A loop tyrosine, lying close to a helical lysine and several glutamates, is the most distinctive residue of this site on chorismate mutase from Thermotogae. The binder was a nanobody, numbered sequentially along its chain rather than by an antibody scheme. Every structure and every effect on binding described here came from computation, and none was measured.

Target: MIAIRGATSVDKNEKEEIMKKSIELFEQIQKQNYINSITSIIVSVTKDITAYNPATAIRYEENLINTPLMCVQEAEMDNSPKGIIRVLIHCDSATQKHVYLHRAKELRPDLEDFNV

Starting nanobody: QVQLQESGGGLVQAGGSLRLSCAASGGTFNPKLMGWFRQAPGKEREFVAASNWVDGKTYYADSVRGRFTISRDNAKNTVYLEMNSLKPEDTAVYYCAANLLGTRRYYDEERYKFWGQGTQVTVSS

Predicted starting complex, target first:
Amino acid sequence: MIAIRGATSVDKNEKEEIMKKSIELFEQIQKQNYINSITSIIVSVTKDITAYNPATAIRYEENLINTPLMCVQEAEMDNSPKGIIRVLIHCDSATQKHVYLHRAKELRPDLEDFNV
Amino acid sequence: QVQLQESGGGLVQAGGSLRLSCAASGGTFNPKLMGWFRQAPGKEREFVAASNWVDGKTYYADSVRGRFTISRDNAKNTVYLEMNSLKPEDTAVYYCAANLLGTRRYYDEERYKFWGQGTQVTVSS
């Protein structure tokens, strides 16, 4: 078992924007990896993301019927970027390519801890 | 790692029937979506049929609807393509493909990460 990280950003706290960006992130993780199965997904959001649950978007769009998903609020720090969605995927995969999209590309290097 | 292998291809006269099989090996195999695609010489690979293993729905390209049937044997991790009323236009290499994670956009080959090597189907006049 390994873990794959990803992050993306939203421009507006709106359901449609949150859904679109969450689905895009999950699709890109799938395109860049050979994932055989997912054990669990943890999603975090920054405080300003309240209009829709990204975990719900991922569950329904990808039809992840028995995959445990949890969404948490990311801790607020001075000068933290706004509008960030992060994912941590525990999975069986032949690859481990982490995926950072849009404004979340500025969150490299991969030294940040995650709550698992 | 999961591997897919097609079988059952061959030469058949127009109007005839064939049954293709796709067997999985090399690990735990619990796909969400199984598909059949085909590629005729000089053409792009195209969608043929898909089986959604989550809701049980099946899907077909318009060119094969009513003639082809996709089915599965859950006990043996095998998917089938029954091809009836075959036409010369059905001549192609047929590929089995799997999406182990999701079922969205079943007609889009980019959704499928696991592919077999293909089996030749030739339909003569």

All changes were in the nanobody, and each mutant was built on and compared with the parent, the best design up to that point.

## Mutant 1: T103P+R105Q

Thr103 and Arg105 lay in CDR3. The starting nanobody could not be placed reliably on the target, so neither had known partners. The mutant underperformed in silico. Stiffening the loop and removing a positive charge left the placement uncertain, with no contacts to explain the decline.

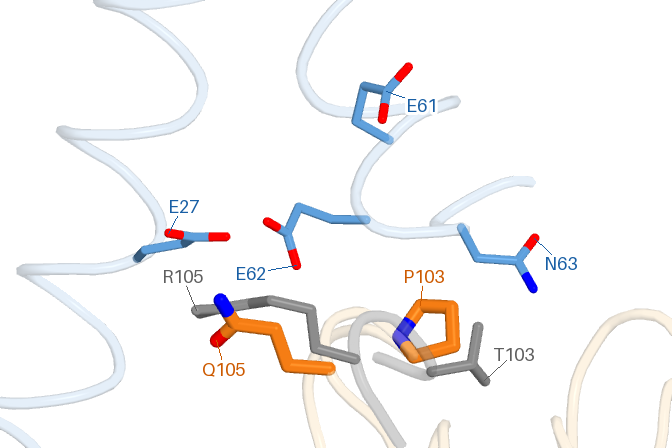
T103P+R105Q beside target Glu27, Glu61, Glu62 and Asn63, with old side chains in gray, new ones in orange and target residues in blue. Here and below, any dashes link polar atoms that lie close in one sampled model; the text counts only contacts that most of the models share.

## Mutant 2: G102R+K113W

Two large side chains replaced Gly102 and Lys113 of CDR3, whose contacts were likewise unknown. Predicted binding was weaker. The mutant found no dependable position either, leaving the cause open.

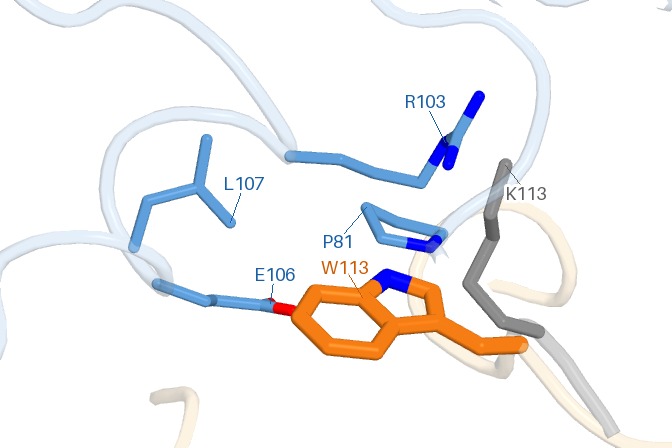
K113W near target Pro81, Arg103, Glu106 and Leu107, with the parent overlaid on the mutant's pose.

## Mutant 3: L100W+L101F

Neighboring CDR3 leucines, with no established partners, became aromatic. The modelled interface deteriorated. The larger hydrophobic surface did not settle the nanobody in one place.

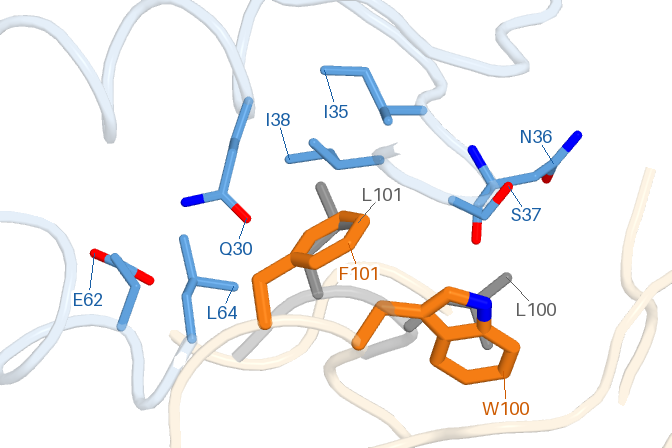
L100W+L101F with target Gln30, Ile35, Asn36, Ser37 and Ile38.

## Mutant 4: K113R+F114T

At the end of CDR3, where contacts were still undefined, Lys113 became another basic residue and Phe114 a small polar one. This pair underperformed in silico, and its orientation was too uncertain to suggest why.

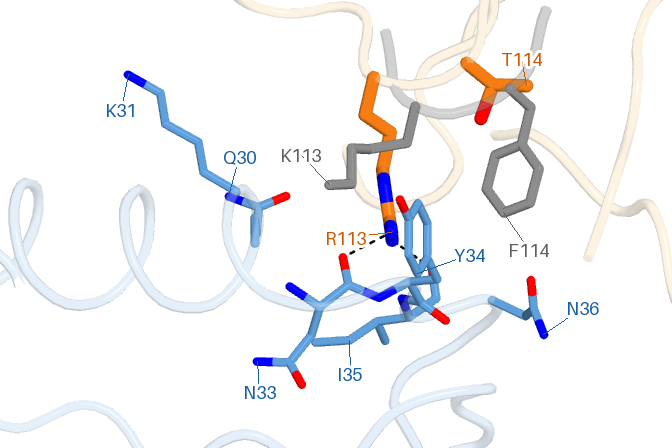
K113R+F114T with target Gln30, Lys31, Asn33 and Tyr34.

## Mutant 5: G102V+T103S

In mid-CDR3, Gly102 gained a branched side chain and Thr103 lost a methyl group; neither had assignable contacts. Predicted binding weakened, again without a trustworthy model of the complex. The starting sequence remained the parent.

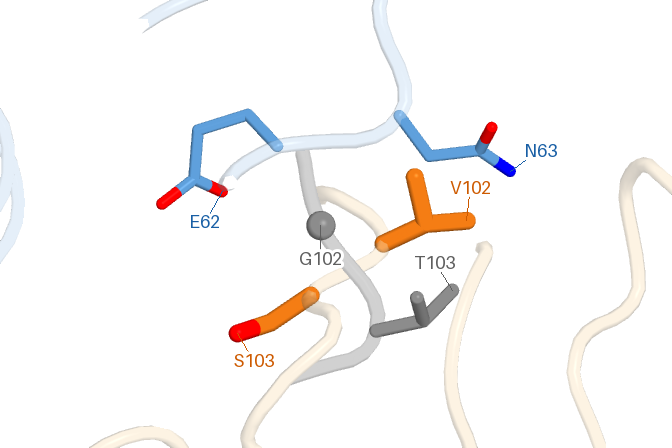
G102V+T103S beside target Glu62 and Asn63.

## Mutant 6: N30S+R111M

Asn30 of CDR1 was shortened and Arg111 of CDR3 lost its charge, both in a parent with no defined interface. The mutant outperformed it in silico and became the new parent.

A credible complex now appeared. Met111 rested against target Gln30 and Lys31, while Ser30 had no consistent partner. Methionine plausibly suited the aliphatic stems of those target side chains without bringing a positive charge next to the lysine, although the two changes were not tested apart.

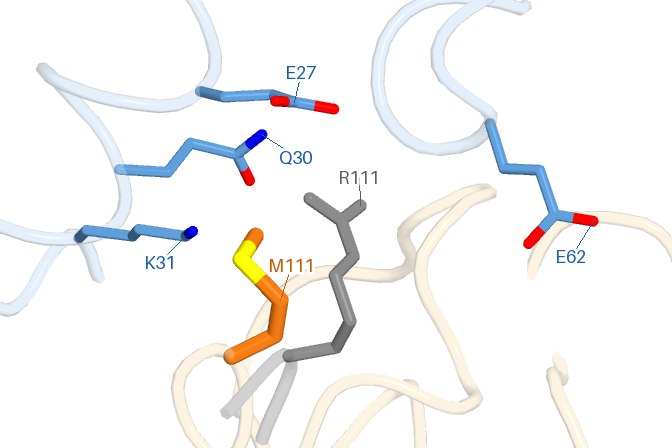
R111M with target Glu27, Gln30, Lys31 and Glu62.

## Mutant 7: T28P+F29T

In CDR1, Thr28 had made no lasting contact, while Phe29 had leaned on target Asn36. The modelled interface improved, and both changes were carried forward.

Pro28 took over the contact with Asn36, and Thr29 stayed off the target. The proline ring may have offered a compact packing surface while restraining the loop.

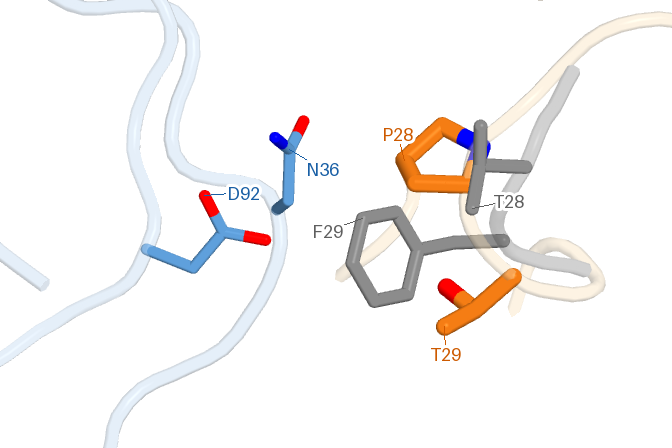
T28P+F29T near target Asn36 and Asp92.

## Mutant 8: D55S+L101S

Asp55 of CDR2 had only grazed target Asn63, whereas Leu101 had sat against target Ile35 and Ile38. With serine at both positions, predicted binding was much weaker.

The nanobody could no longer be placed with confidence. Losing the hydrophobic contact with the isoleucines seemed the likelier cause, since serine is too short and polar to stand in for leucine.

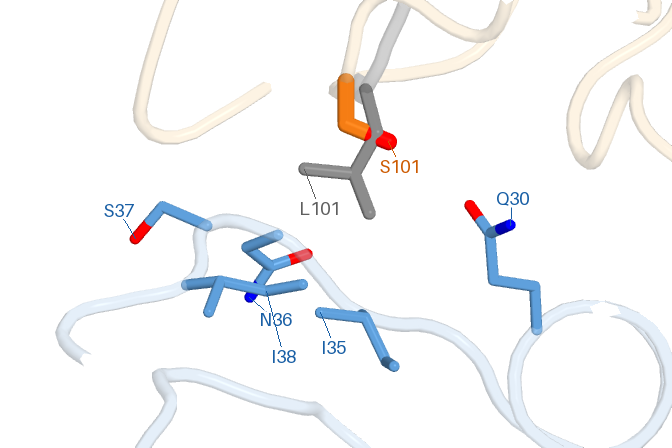
L101S overlaid on the parent's pose, with target Gln30, Ile35, Ser37 and Ile38.

## Mutant 9: V54M+K113Y

Val54 of CDR2 had touched target Asn63. Lys113 had hydrogen-bonded to the backbone of target Gln30, Lys31 and Asn33, and lain against Lys31 and Tyr34. The modelled interface deteriorated sharply.

No reliable pose survived. A lysine ammonium group can serve a cluster of backbone carbonyls in a way tyrosine cannot, though the longer Met54 may also have contributed.

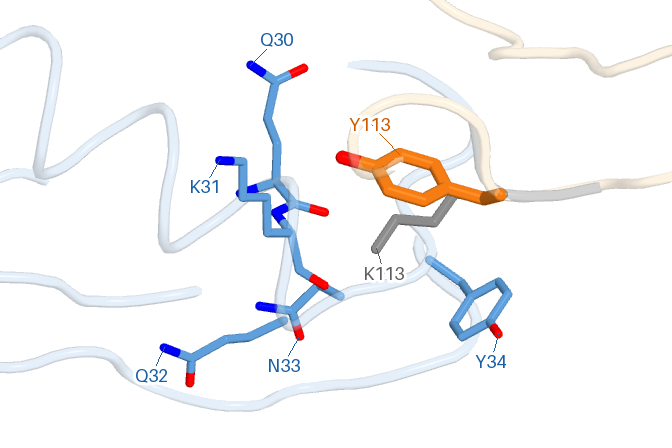
K113Y overlaid on the parent's pose, with target Gln30, Lys31, Asn33 and Tyr34.

## Mutant 10: L100F+R104L+M111A

Leu100 had touched target Asn36, and Met111 had covered target Gln30 and Lys31. Arg104 had stretched along target Tyr60 and Glu61, hydrogen-bonding to the Tyr60 backbone. The triple mutant underperformed badly in silico.

Its placement became uncertain. Leucine lacks arginine's hydrogen-bonding side chain and alanine lacks methionine's reach, so two anchors were probably lost together.

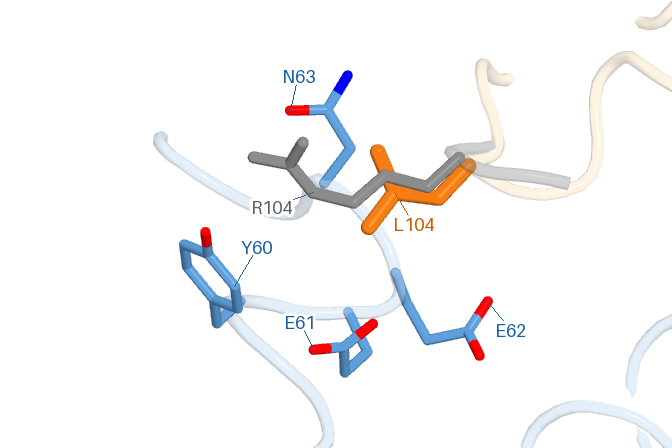
R104L overlaid on the parent's pose, with target Tyr60, Glu61, Glu62 and Asn63.

## Mutant 11: T29F+L100F+M111R

Two reversions accompanied an aromatic at position 100. Thr29 had been free of the target, Leu100 had met target Asn36, and Met111 had met target Gln30 and Lys31. Predicted binding was far weaker.

Phe29 found no regular partner, and Phe100 kept the Asn36 contact. Arg111 formed salt bridges with target Glu27 and Glu62, and the binder's Leu101 and Arg104 gained contacts. However, target Lys31 lost its salt bridge to binder Asp108 and its packing with binder Glu110. The new ion pairs apparently did not repay the loosened hold on Lys31.

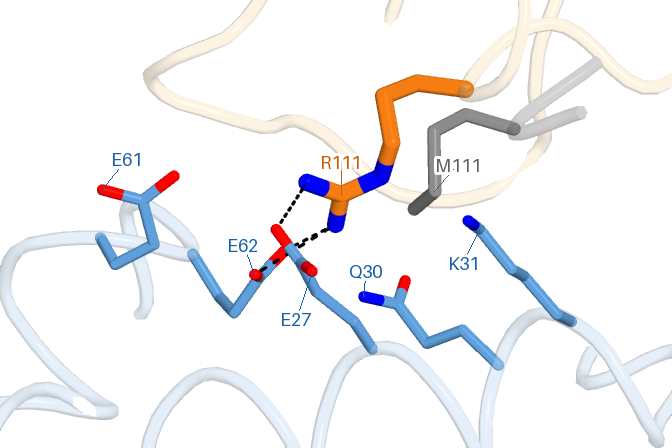
M111R with target Glu27, Gln30, Lys31 and Glu62.

## Mutant 12: G102N+R104Y

Gly102 had brushed target Glu62, and Arg104 had engaged target Tyr60 and Glu61. The modelled interface deteriorated greatly, and no dependable pose remained. A side chain at 102 may have crowded the loop or restricted its backbone, compounding the loss of arginine.

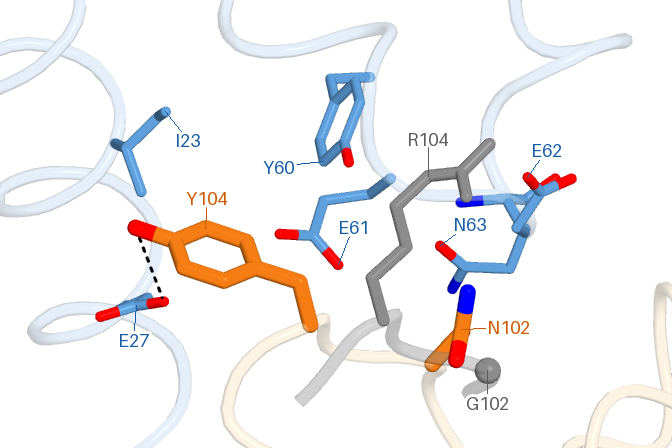
G102N+R104Y with target Tyr60, Glu61, Glu62 and Asn63.

## Mutant 13: N52T+L101Q

Asn52 of CDR2 had been in marginal contact with target Asn63, and Leu101 had lain on target Ile35 and Ile38. The mutant underperformed in silico.

Thr52 had no stable contact. Gln101 kept Ile35, reached target Ser37 and hydrogen-bonded to the target's Asn36 backbone, but lost Ile38. As with serine, a polar side chain seemed a poor match for the isoleucines, even with an added hydrogen bond.

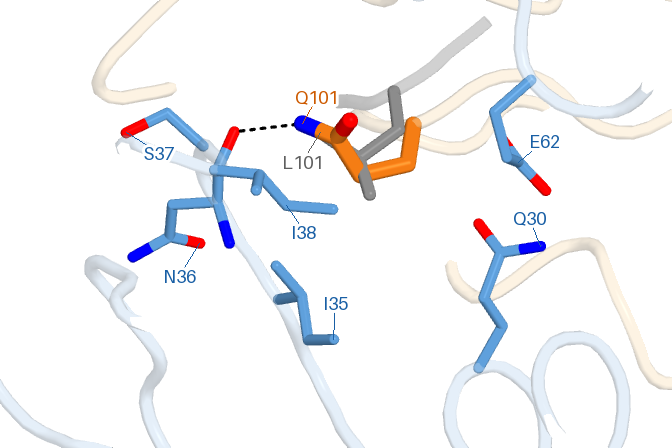
L101Q with target Ile35, Asn36, Ser37 and Ile38.

## Mutant 14: D55E+R104Y

Asp55, just within reach of target Asn63, was lengthened, and tyrosine again replaced Arg104 beside target Tyr60 and Glu61. Predicted binding was weaker.

Both new residues packed against Asn63, Tyr104 retained Tyr60 and Glu61, and binder Arg105 gained a salt bridge to Glu61. The hydrogen bond to the Tyr60 backbone was gone, suggesting that packing alone could not replace arginine. The milder decline than in mutant 12 also cast suspicion on G102N there.

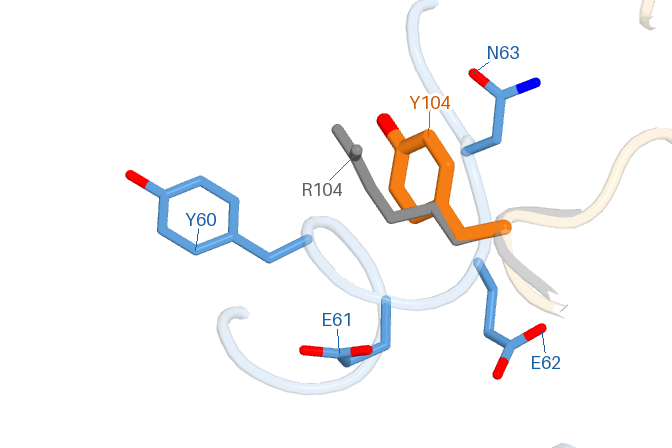
R104Y with target Tyr60, Glu61, Glu62 and Asn63.

## Mutant 15: R105N+E110W+F114N

Arg105 had formed a salt bridge with target Glu27, and Glu110 another with target Lys31. Phe114 had rested on target Tyr34. The modelled interface improved greatly, and this mutant became the parent.

Asn105 hydrogen-bonded to Glu27, Trp110 packed on Lys31, and Asn114 both touched and hydrogen-bonded to Tyr34. Binder Gln1 and Leu100 also reached Tyr34, the leucine leaving target Asn36, and Leu101 added target Gln30. Binder Lys113 gave up its bond to Gln30 and its packing on Lys31.

Exposed salt bridges often contribute little, so neutral hydrogen bonds and an indole against the lysine may have been a favorable trade. No single change could be credited.

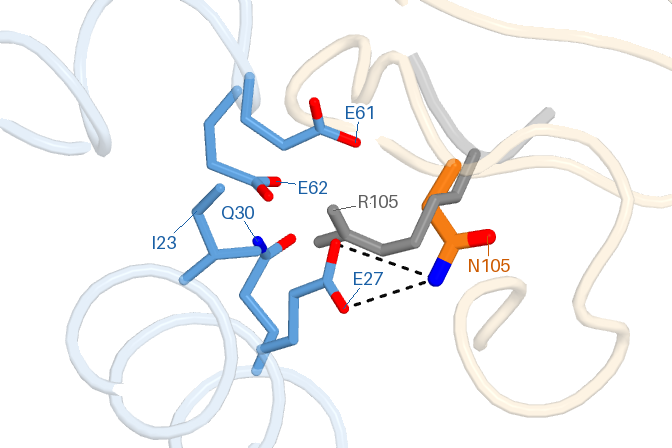
R105N with target Ile23, Glu27, Gln30, Glu61 and Glu62.

## Mutant 16: D55E+M111R

Asp55 still only skimmed target Asn63, while Met111 now spanned target Glu27, Gln30 and Lys31. The mutant underperformed in silico.

Glu55 hydrogen-bonded to Asn63, and Arg111 again paired with target Glu27 and Glu62 while leaving Gln30 and Lys31. Other contacts appeared, but binder Thr103 lost its hydrogen bond to Glu62, Arg104 its backbone bond to target Glu61, and Leu101 its contact with Gln30. Arginine at 111 may have competed with its own loop for the acidic patch, though D55E could have shared the blame.

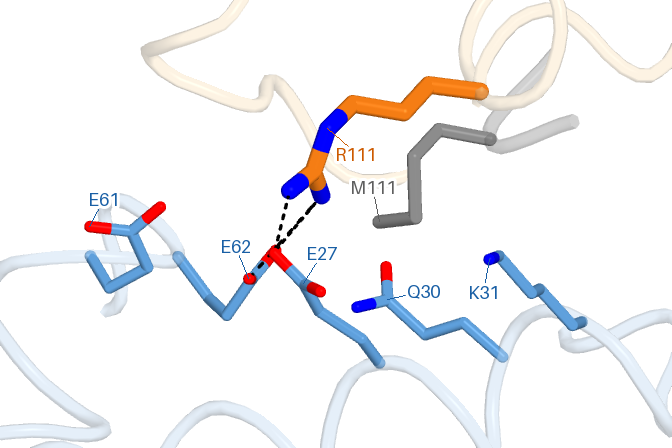
M111R with target Glu27, Gln30, Lys31, Glu61 and Glu62.

## The final design

Mutant 15 was the best overall, carrying T28P+F29T+N30S+R105N+E110W+R111M+F114N. It far outperformed the starting nanobody in silico and had a confidently modelled interface.

Final nanobody: QVQLQESGGGLVQAGGSLRLSCAASGGPTSPKLMGWFRQAPGKEREFVAASNWVDGKTYYADSVRGRFTISRDNAKNTVYLEMNSLKPEDTAVYYCAANLLGTRNYYDEWMYKNWGQGTQVTVSS

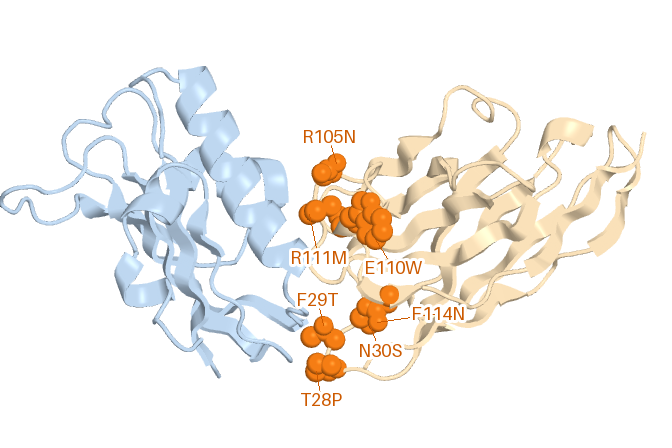
The final complex, with the target pale blue, the nanobody pale orange and side chains that differ from the start as orange spheres.

## What this target wants

The predictions favored an interface carried by CDR3, with support from binder Pro28 on target Asn36 and Val54 on target Asn63 and Ile65. Its core was a hydrophobic leucine at 101 against target Ile35 and Ile38, arginine at 104 bonding to the target's Tyr60 backbone, and lysine at 113 bonding to the target's Lys31 backbone.

Target Lys31 was best served by the binder's acidic Asp108 together with neutral packing from Trp110 and Met111. Small polar residues suited the other partners: Thr103 for target Glu62, Asn105 for target Glu27 and Asn114 for target Tyr34. Gly102 met target Asn63 through its backbone.

The models disfavored mutants with polar residues at 101, side chains at 102, replacements for Arg104 or Lys113, or a return to arginine at 111, though each was tested only alongside other changes. Extra salt bridges to the target's glutamates did not strengthen predicted binding when established packing or backbone hydrogen bonds were lost with them.